# Editing a minibinder against a Bacillales acyltransferase

The target was an acyltransferase from Bacillales, or possibly one domain of it. Its site was a helical stretch at the N-terminus, where leucines and an isoleucine lay among positively charged side chains, with a few loop residues nearby.

Target sequence: MGLSNLLMKLKLIRLKKRGLKIGENCKIYDAHIDYGHCFLIEIGNEVTITNSSILAHDASTKQSLGKTKVGRVVIGDRVFIGWGSTVLPNVKIGKDVIVAAGSIVNKDIPEGVIVAGVPAKIIGKTSDYIEKNKLLMNEVPVFSKPWDQKTENEMKEMYEKLENNIGFDE

Starting minibinder, 83 residues: SDADLDAALDTLEAALHAQQRALRRGPLTEAQRAAIVRRAIRGKSPGVLREIKRILEMLVREGDRDRNARLFLAGGLAVLDAQ

Computed backbone of the complex, before any changes:
């Protein structure tokens, strides 16, 4: 975590002053949010964004046409944007969407689905994914301590218990 | 003014970003934390200082699991209280 969380909080304060709309209880980690055009961006409540880019402008036409493309971005409540993803201008993401790591979202996404890929495509329903993983938690190791509070022995135990399967942690 | 507040926040941002990228390992010292905040508030009006203080107080209330972040916020408030 280091100072990156504090840095992101300071960035969000500046983005809000520039016109970003963002709801409550969001978890924004190392995100690149388009400062210059962030007044075109709306982020709902309980959104998680991890090391991802949210873009409201695209300068690819600037050299040839003298103008930059712009568009709104709307991210619904309880959306999860996985590590290393990019959301492009003129995209509306419905509530309860999971964007898998490394995805590029170039089109509107209906609510309650999981998308993945470059470009991102629907691969399933969020509710099915959550239910599947809830059942899996009964069959795999589940750990309780936060990552930064684990002892050497606890870390070794986790390594050994996860030899052949996924587990769940804090 | 809003421009002065934004400039102060930008200075804090840049200094924290530079510390993140620094080749030198380890946490910021008390003197380094104080220097960063003093630089950011230099020449700013009392109104801007009150807004920065309000922001740092809010960030303290939100909490941060990183000890260096907590020390930075506490040191920054101490610098502002001395103004």
């Amino acid at each position: 975590m280091g100072l990156s969380n504090l840095l992101m909080k300071l960035k969000l304060i500046r983005l809000k002053k520039r016109g970003l709309k963002i709801g409550e209880n969001c978890k924004i980690y190392d995100a690149h949010i388009d400062y210059g055009h962030c007044f075109l961006i709306e982020i709902g409540n309980e959104v998680t964004i991890t090391n991802s880019s949210i873009l409201a402008h695209d300068a690819s036409t600037k050299q040839s046409l003298g103008k930059t493309k712009v568009g709104r971005v709307v991210i619904g409540d309880r959306v999860f944007i996985g590590w290393g993803s990019t959301v492009l201008p003129n995209v509306k993401i419905g509530k309860d969407v999971i964007v898998a790591a490394g995805s590029i979202v170039n089109k509107d996404i209906p609510e309650g689905v999981i998308v993945a890929g470059v470009p991102a495509k629907i691969i399933g329903k969020t509710s099915d994914y959550i239910e599947k993983n809830k059942l899996l938690m009964n069959e795999v190791p589940v750990f309780s301590k936060p990552w930064d509070q684990k002892t050497e022995n606890e870390m070794k135990e986790m390594y050994e218990k996860l030899e052949n399967n996924i587990g769940f942690d804090e | 003014s809003d421009a002065d507040l934004d400039a102060a926040l930008d200075t804090l941002e840049a200094a924290l970003h530079a510390q993140q990228r620094a080749l030198r390992r380890g946490p910021l010292t008390e003197a380094q934390r104080a220097a960063i905040v003093r630089r950011a508030i230099r020449g700013k009006s009392p109104g801007v200082l009150r807004e920065i203080k309000r922001i740092l107080e809010m960030l303290v209330r939100e909490g941060d699991r990183d000890r260096n972040a907590r020390l930075f916020l506490a040191g920054g408030l101490a610098v502002l209280d001395a103004q």

All structures and binding outcomes here were predicted by computation, not measured. Each round edited the best binder so far, called the template, and was compared with it. Residues belong to the binder unless marked as the target's.

## The acidic side of helix 1, and helix 4

Round 1 changed aspartate 6 to phenylalanine and phenylalanine 72 to methionine, and the variant was predicted to bind far worse. Asp6 in helix 1 had formed a salt bridge with target Arg14, while Phe72 in helix 4 had rested on target Leu6. A charge pair and an aromatic contact were removed together, but the variant could not be placed reliably, leaving its contacts unknown.

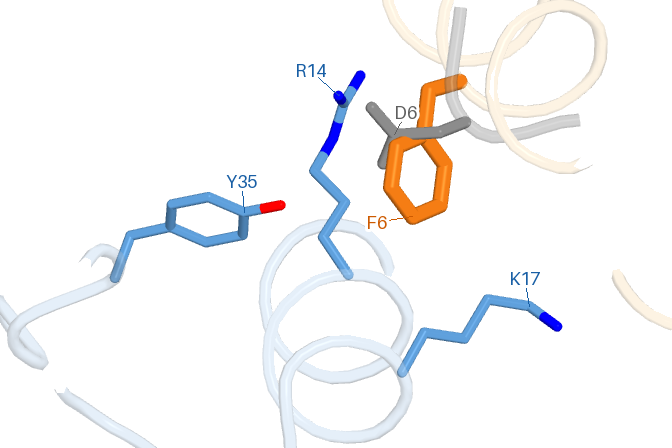
Aspartate 6 to phenylalanine, with the old side chain gray, the new one orange, and target Arg14, Lys17 and Tyr35 blue. The close-ups each come from a single predicted structure, whose polar contacts are dashed; the description keeps to bonds found in a majority of the models.

Round 2, glutamate 13 to glutamine and phenylalanine 72 to aspartate, came out far behind in the prediction. Glu13 had touched target Lys11 and paired with target Arg14. No dependable pose emerged, though neutralizing that pair and putting a carboxylate beside target Leu6 were both plausible costs.

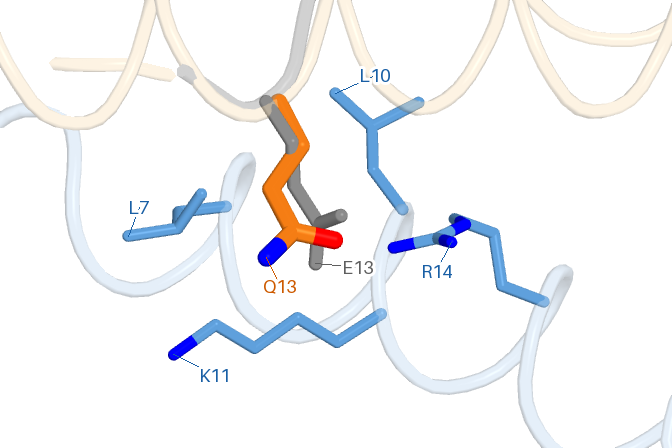
Glutamate 13 to glutamine, overlaid on the template's pose near target Lys11 and Arg14.

## Helix 1 and the loop after helix 3

Round 3 changed histidine 17 to arginine, glutamine 20 to methionine and aspartate 64 to glutamate, and predicted affinity increased greatly. Gln20 had touched target Ser4, whereas Met20 also reached target Leu3 and Leu7, a natural setting for a flexible nonpolar chain. In the loop, Asp64's hydrogen bond to target Asn5 gave way to the longer Glu64 contacting target Leu6 and pairing with target Lys9. Arg17 kept histidine's contact with target Leu7 but sat near the like charge of target Lys11, and Glu13 lost its salt bridge. Wider nonpolar coverage may have outweighed those costs. All three edits entered the template.

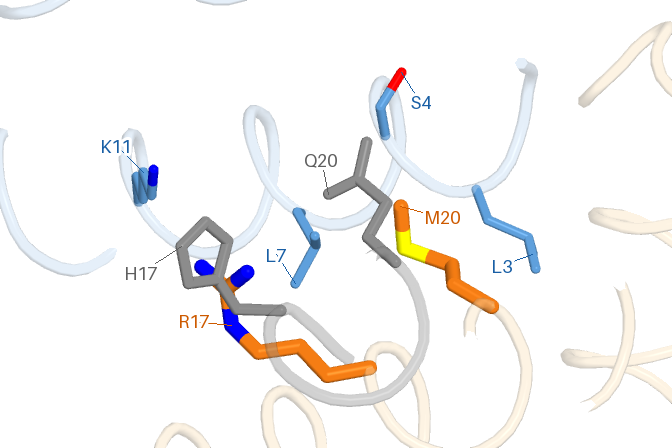
Glutamine 20 to methionine and histidine 17 to arginine, with target Leu3, Ser4, Leu7 and Lys11.

In round 4, aspartate 10 to tryptophan, leucine 16 to aspartate and phenylalanine 72 to methionine were together predicted to be highly deleterious. Asp10 had paired with target Arg14, and Leu16 had nestled among target Leu3, Leu6, Leu7 and Leu10, a cluster Phe72 only grazed. The new pose was uncertain, but burying a charge among leucines is generally costly.

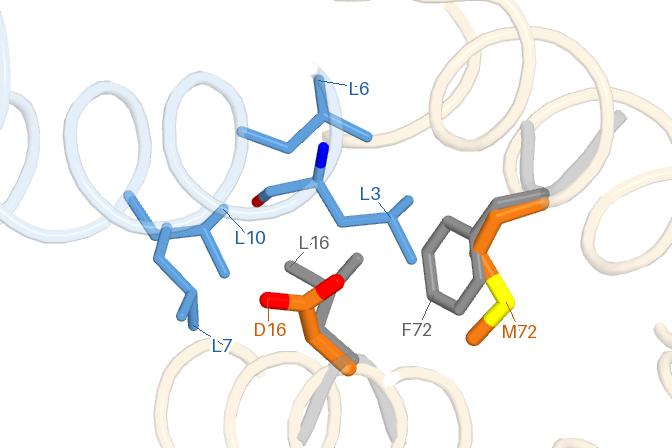
Leucine 16 to aspartate and phenylalanine 72 to methionine, overlaid on the template's pose beside target Leu3, Leu6, Leu7 and Leu10.

## Helix 3 and its neighbors

Round 5 combined glutamate 13 to leucine, leucine 16 to methionine and leucine 59 to tyrosine, which was expected to hurt binding. Leu13 added target Leu10 to glutamate's contact with target Leu7, and Met16 kept leucine's partners. In helix 3, Leu59 had touched target Lys9; Tyr59 also hydrogen-bonded to that residue's backbone and reached target Leu6, Leu10 and Ile13. However, Arg17 and Met20 left target Leu7, and Asp6 lost its bridge to target Arg14. Local gains may thus have been paid for elsewhere.

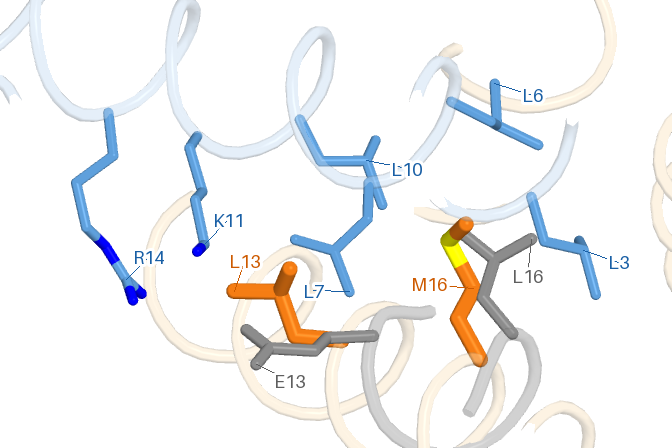
Leucine 16 to methionine and glutamate 13 to leucine, facing target Leu3, Leu6, Leu7, Leu10 and Arg14.

Round 6 changed leucine 59 to methionine and aspartate 66 to glycine, and the variant was predicted to bind better. Met59 kept the contact with target Lys9 and added target Leu6 and Leu10, perhaps because an unbranched chain could fit between them. Asp66 had lain against target Gly2, while Gly66 merely brushed target Asp148. Glu13 regained its bridge to target Arg14 as Asp6 lost its own, Ile55 met target Ile13, and Glu64 hydrogen-bonded to target Asn5. Both edits were carried forward.

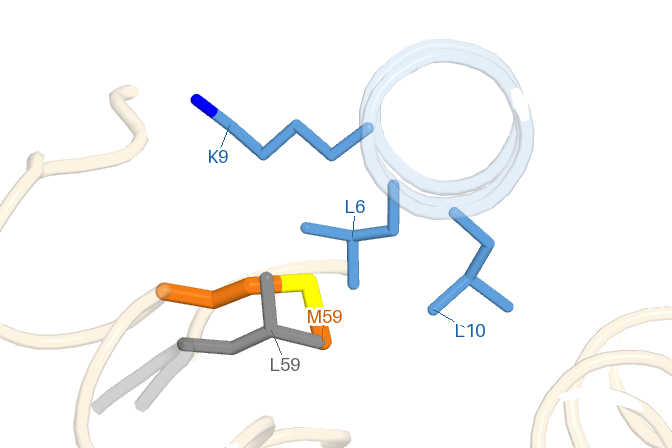
Leucine 59 to methionine, with target Leu6, Lys9 and Leu10.

Round 7 changed methionine 20 to glutamine, methionine 59 to leucine and arginine 65 to lysine, and predicted affinity decreased sharply. Gln20 hydrogen-bonded to target Ser4 but gave up target Leu7, and Leu59 retained only target Lys9. Arg65 had skimmed the target's loop residues, whereas Lys65 had no lasting contact. Undoing both methionines supported their value, without separating either from the lysine edit.

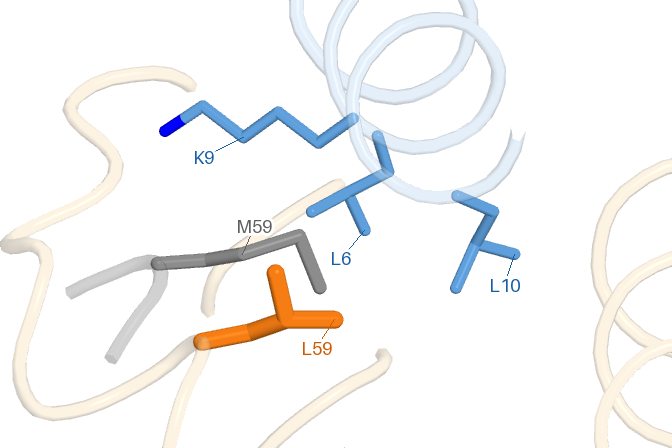
Methionine 59 to leucine, with target Leu6, Lys9 and Leu10.

## The loop and helix 4

In round 8, glutamate 64 to glutamine, arginine 65 to glutamine and leucine 73 to lysine put the variant far behind in the prediction. Glu64 had hydrogen-bonded to target Asn5, Arg65 had been peripheral, and Leu73 had covered target Leu6. Lysine would probably suit that nonpolar spot poorly, although there was no trustworthy pose to check.

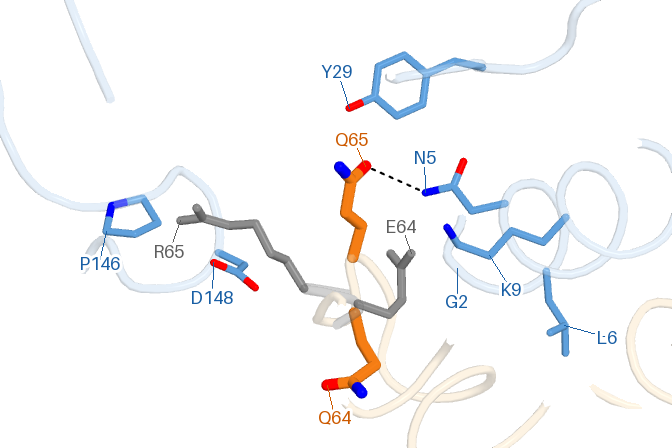
Glutamate 64 to glutamine and arginine 65 to glutamine, near target Asn5, Lys9, Pro146 and Asp148.

Round 9, glutamate 62 to isoleucine, alanine 69 to glycine and phenylalanine 72 to leucine, was predicted to be deleterious. Ile62 touched target Lys9 but could not replace glutamate's salt bridge. Gly69 only grazed target Gly2 and Leu6, where alanine had sat snugly, and Leu72 kept target Leu3 but lost target Leu6. The smaller side chains apparently loosened helix 4's fit.

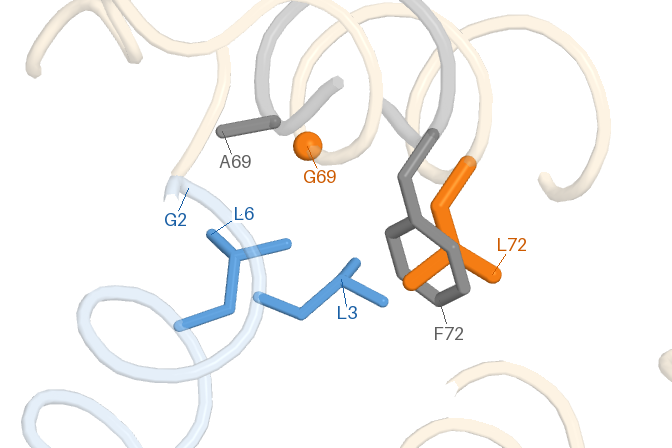
Alanine 69 to glycine and phenylalanine 72 to leucine, with target Gly2, Leu3 and Leu6.

## Around target Arg14 and Leu6

Round 10 changed glutamate 13 to tyrosine, alanine 69 to tryptophan and phenylalanine 72 to leucine, and the variant was predicted to bind much worse. Glu13 had contacted target Leu7 and paired with target Arg14. Tyrosine removed that charge, and tryptophan may have crowded alanine's place by target Gly2 and Leu6, but the modeled placement was too doubtful to tell.

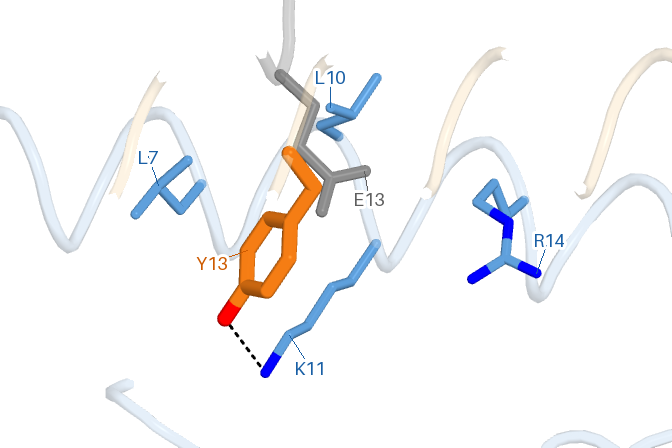
Glutamate 13 to tyrosine, with target Leu7, Leu10, Lys11 and Arg14.

Round 11 paired glutamate 13 to valine with arginine 65 to tyrosine, and was expected to hurt binding greatly. Val13 touched target Leu7, Leu10 and Lys11, and Tyr65 exchanged arginine's faint contacts for target Leu6 and Lys9. Yet Glu13's salt bridge vanished, Leu9 left target Leu10 and Ile13, and Leu16 left target Leu3, suggesting a poorer seat for helix 1.

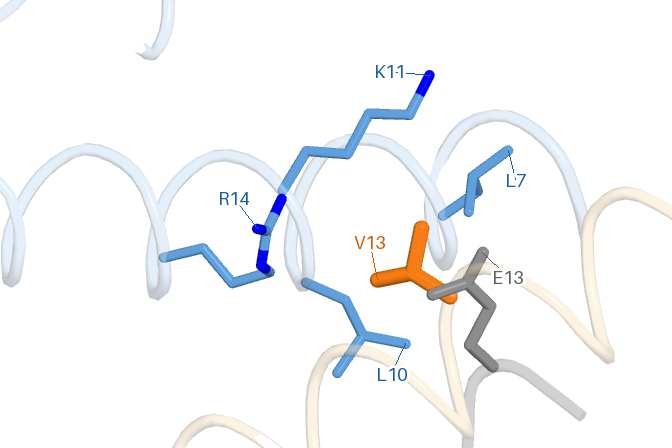
Glutamate 13 to valine, with target Leu7, Leu10, Lys11 and Arg14.

## The nonpolar center and its surroundings

In round 12, isoleucine 55 to tryptophan, arginine 65 to threonine and phenylalanine 72 to serine decreased predicted affinity. Trp55 lay on target Leu6 and Leu10 instead of target Ile13, and Thr65 remained marginal. Ser72 scarcely reached target Leu3, which Leu16 also lost. The new ring seemingly did not make up for uncovering that leucine.

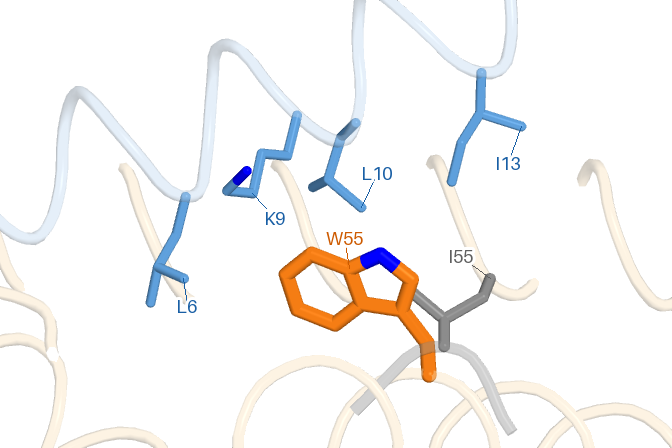
Isoleucine 55 to tryptophan, with target Leu6, Lys9, Leu10 and Ile13.

Round 13, leucine 5 to glutamate and leucine 16 to glycine, came out behind in the prediction. Glu5 kept leucine's contact with target Lys17 and added a salt bridge. Gly16, however, made only glancing contact with target Leu3 and Leu7. Glycine probably left a hollow in the leucine cluster, and it also tends to destabilize helices.

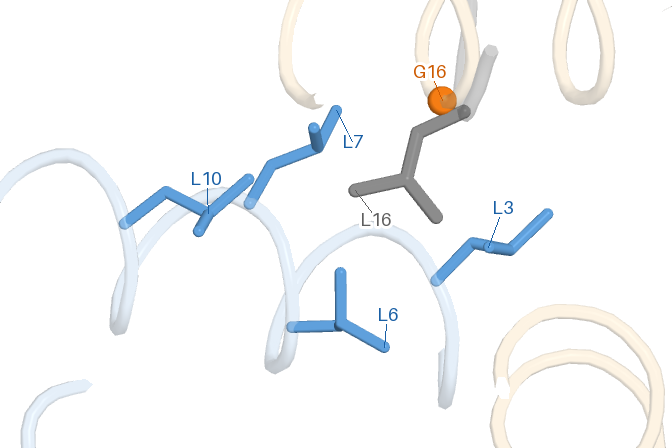
Leucine 16 to glycine, with target Leu3, Leu6, Leu7 and Leu10.

Round 14 changed arginine 24 to glutamate, arginine 33 to phenylalanine and alanine 78 to arginine, and predicted affinity decreased steeply. None of the original residues, in helices 1, 2 and 4 respectively, had consistently touched the target, and the variant's pose was unreliable. The contacts did not explain this result.

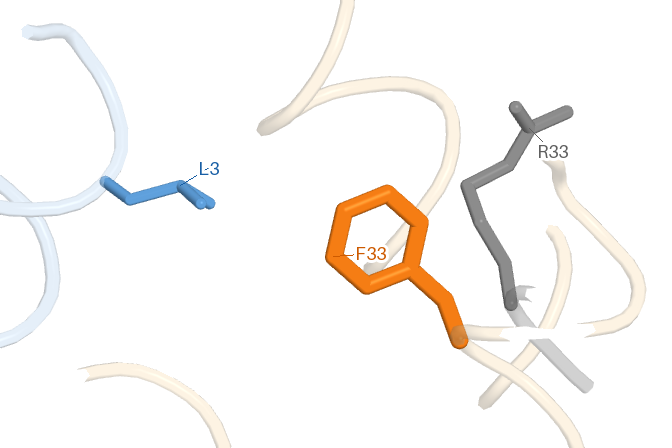
Arginine 33 to phenylalanine, overlaid on the template's pose with target Leu3.

In round 15, leucine 12 to glutamate and methionine 59 to tryptophan were predicted to be strongly deleterious as a pair. Both original side chains had rested on target Leu10, with Met59 also covering target Leu6 and Lys9. No credible pose was found, but a buried charge and a bulky ring could each have disturbed this patch.

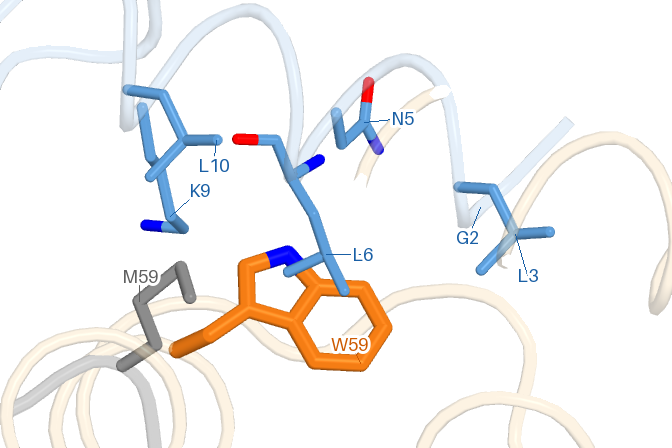
Methionine 59 to tryptophan, overlaid on the template's pose near target Leu6, Lys9 and Leu10.

Round 16 changed leucine 9 to valine, leucine 16 to tyrosine and glutamate 64 to arginine, and the variant was predicted to bind far worse. Val9 retained target Leu10, Ile13 and Arg14, but Tyr16 lost target Leu3, and Phe72 lost target Leu6. Arg64 traded the hydrogen bond with target Asn5 for contact with target Pro146. Tyrosine's bulk and the reversed loop charge were both possible causes.

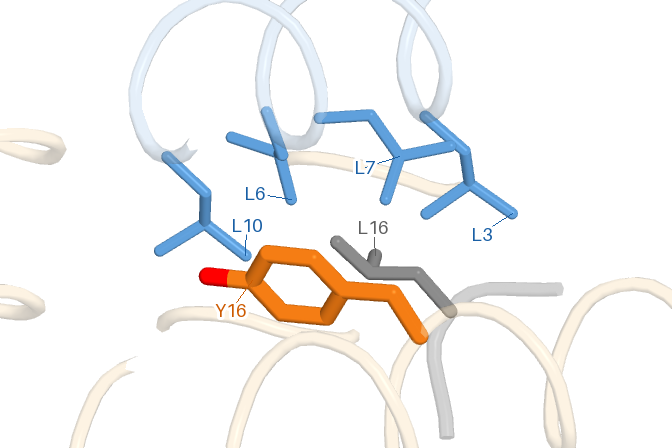
Leucine 16 to tyrosine, with target Leu3, Leu6, Leu7 and Leu10.

## The whole interface

The best design was the template from round 6, carrying Arg17, Met20, Met59, Glu64 and Gly66. It was predicted to bind far better than the starting design.

Final sequence: SDADLDAALDTLEAALRAQMRALRRGPLTEAQRAAIVRRAIRGKSPGVLREIKRILEMMVREGERGRNARLFLAGGLAVLDAQ

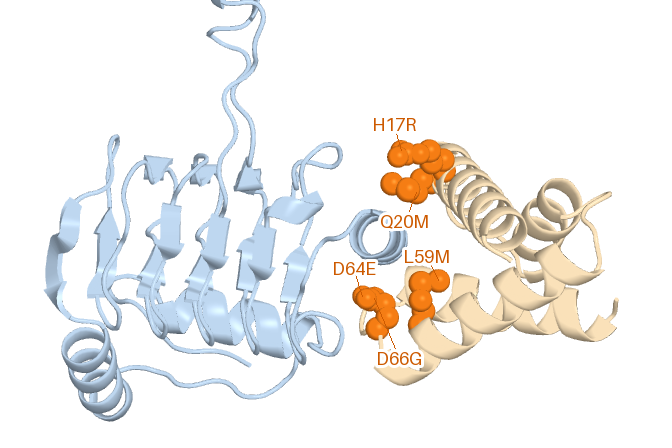
The final complex, with the target pale blue, the binder pale orange and side chains that differ from the start as orange spheres.

Because edits always came in groups, preferences at single positions remained inferences. The predictions favored nonpolar cover over target Leu3, Leu6, Leu7 and Leu10: Leu16 at the center, flexible methionines at 20 and 59, and Leu9, Leu12, a small Ala69, Phe72 and Leu73 around them. At the rim they favored acidic side chains, with Asp6 facing target Lys17, Asp10 and Glu13 facing target Arg14, Glu62 facing target Lys9, and Glu64 hydrogen-bonding to target Asn5.

They disfavored variants that put charges into the nonpolar patch, removed the rim's salt-bridging acids, or placed aromatic rings at 16, 55, 59 or 69. Every variant that replaced Glu13, Leu16 or Phe72 was predicted to bind worse, even when it gained new contacts.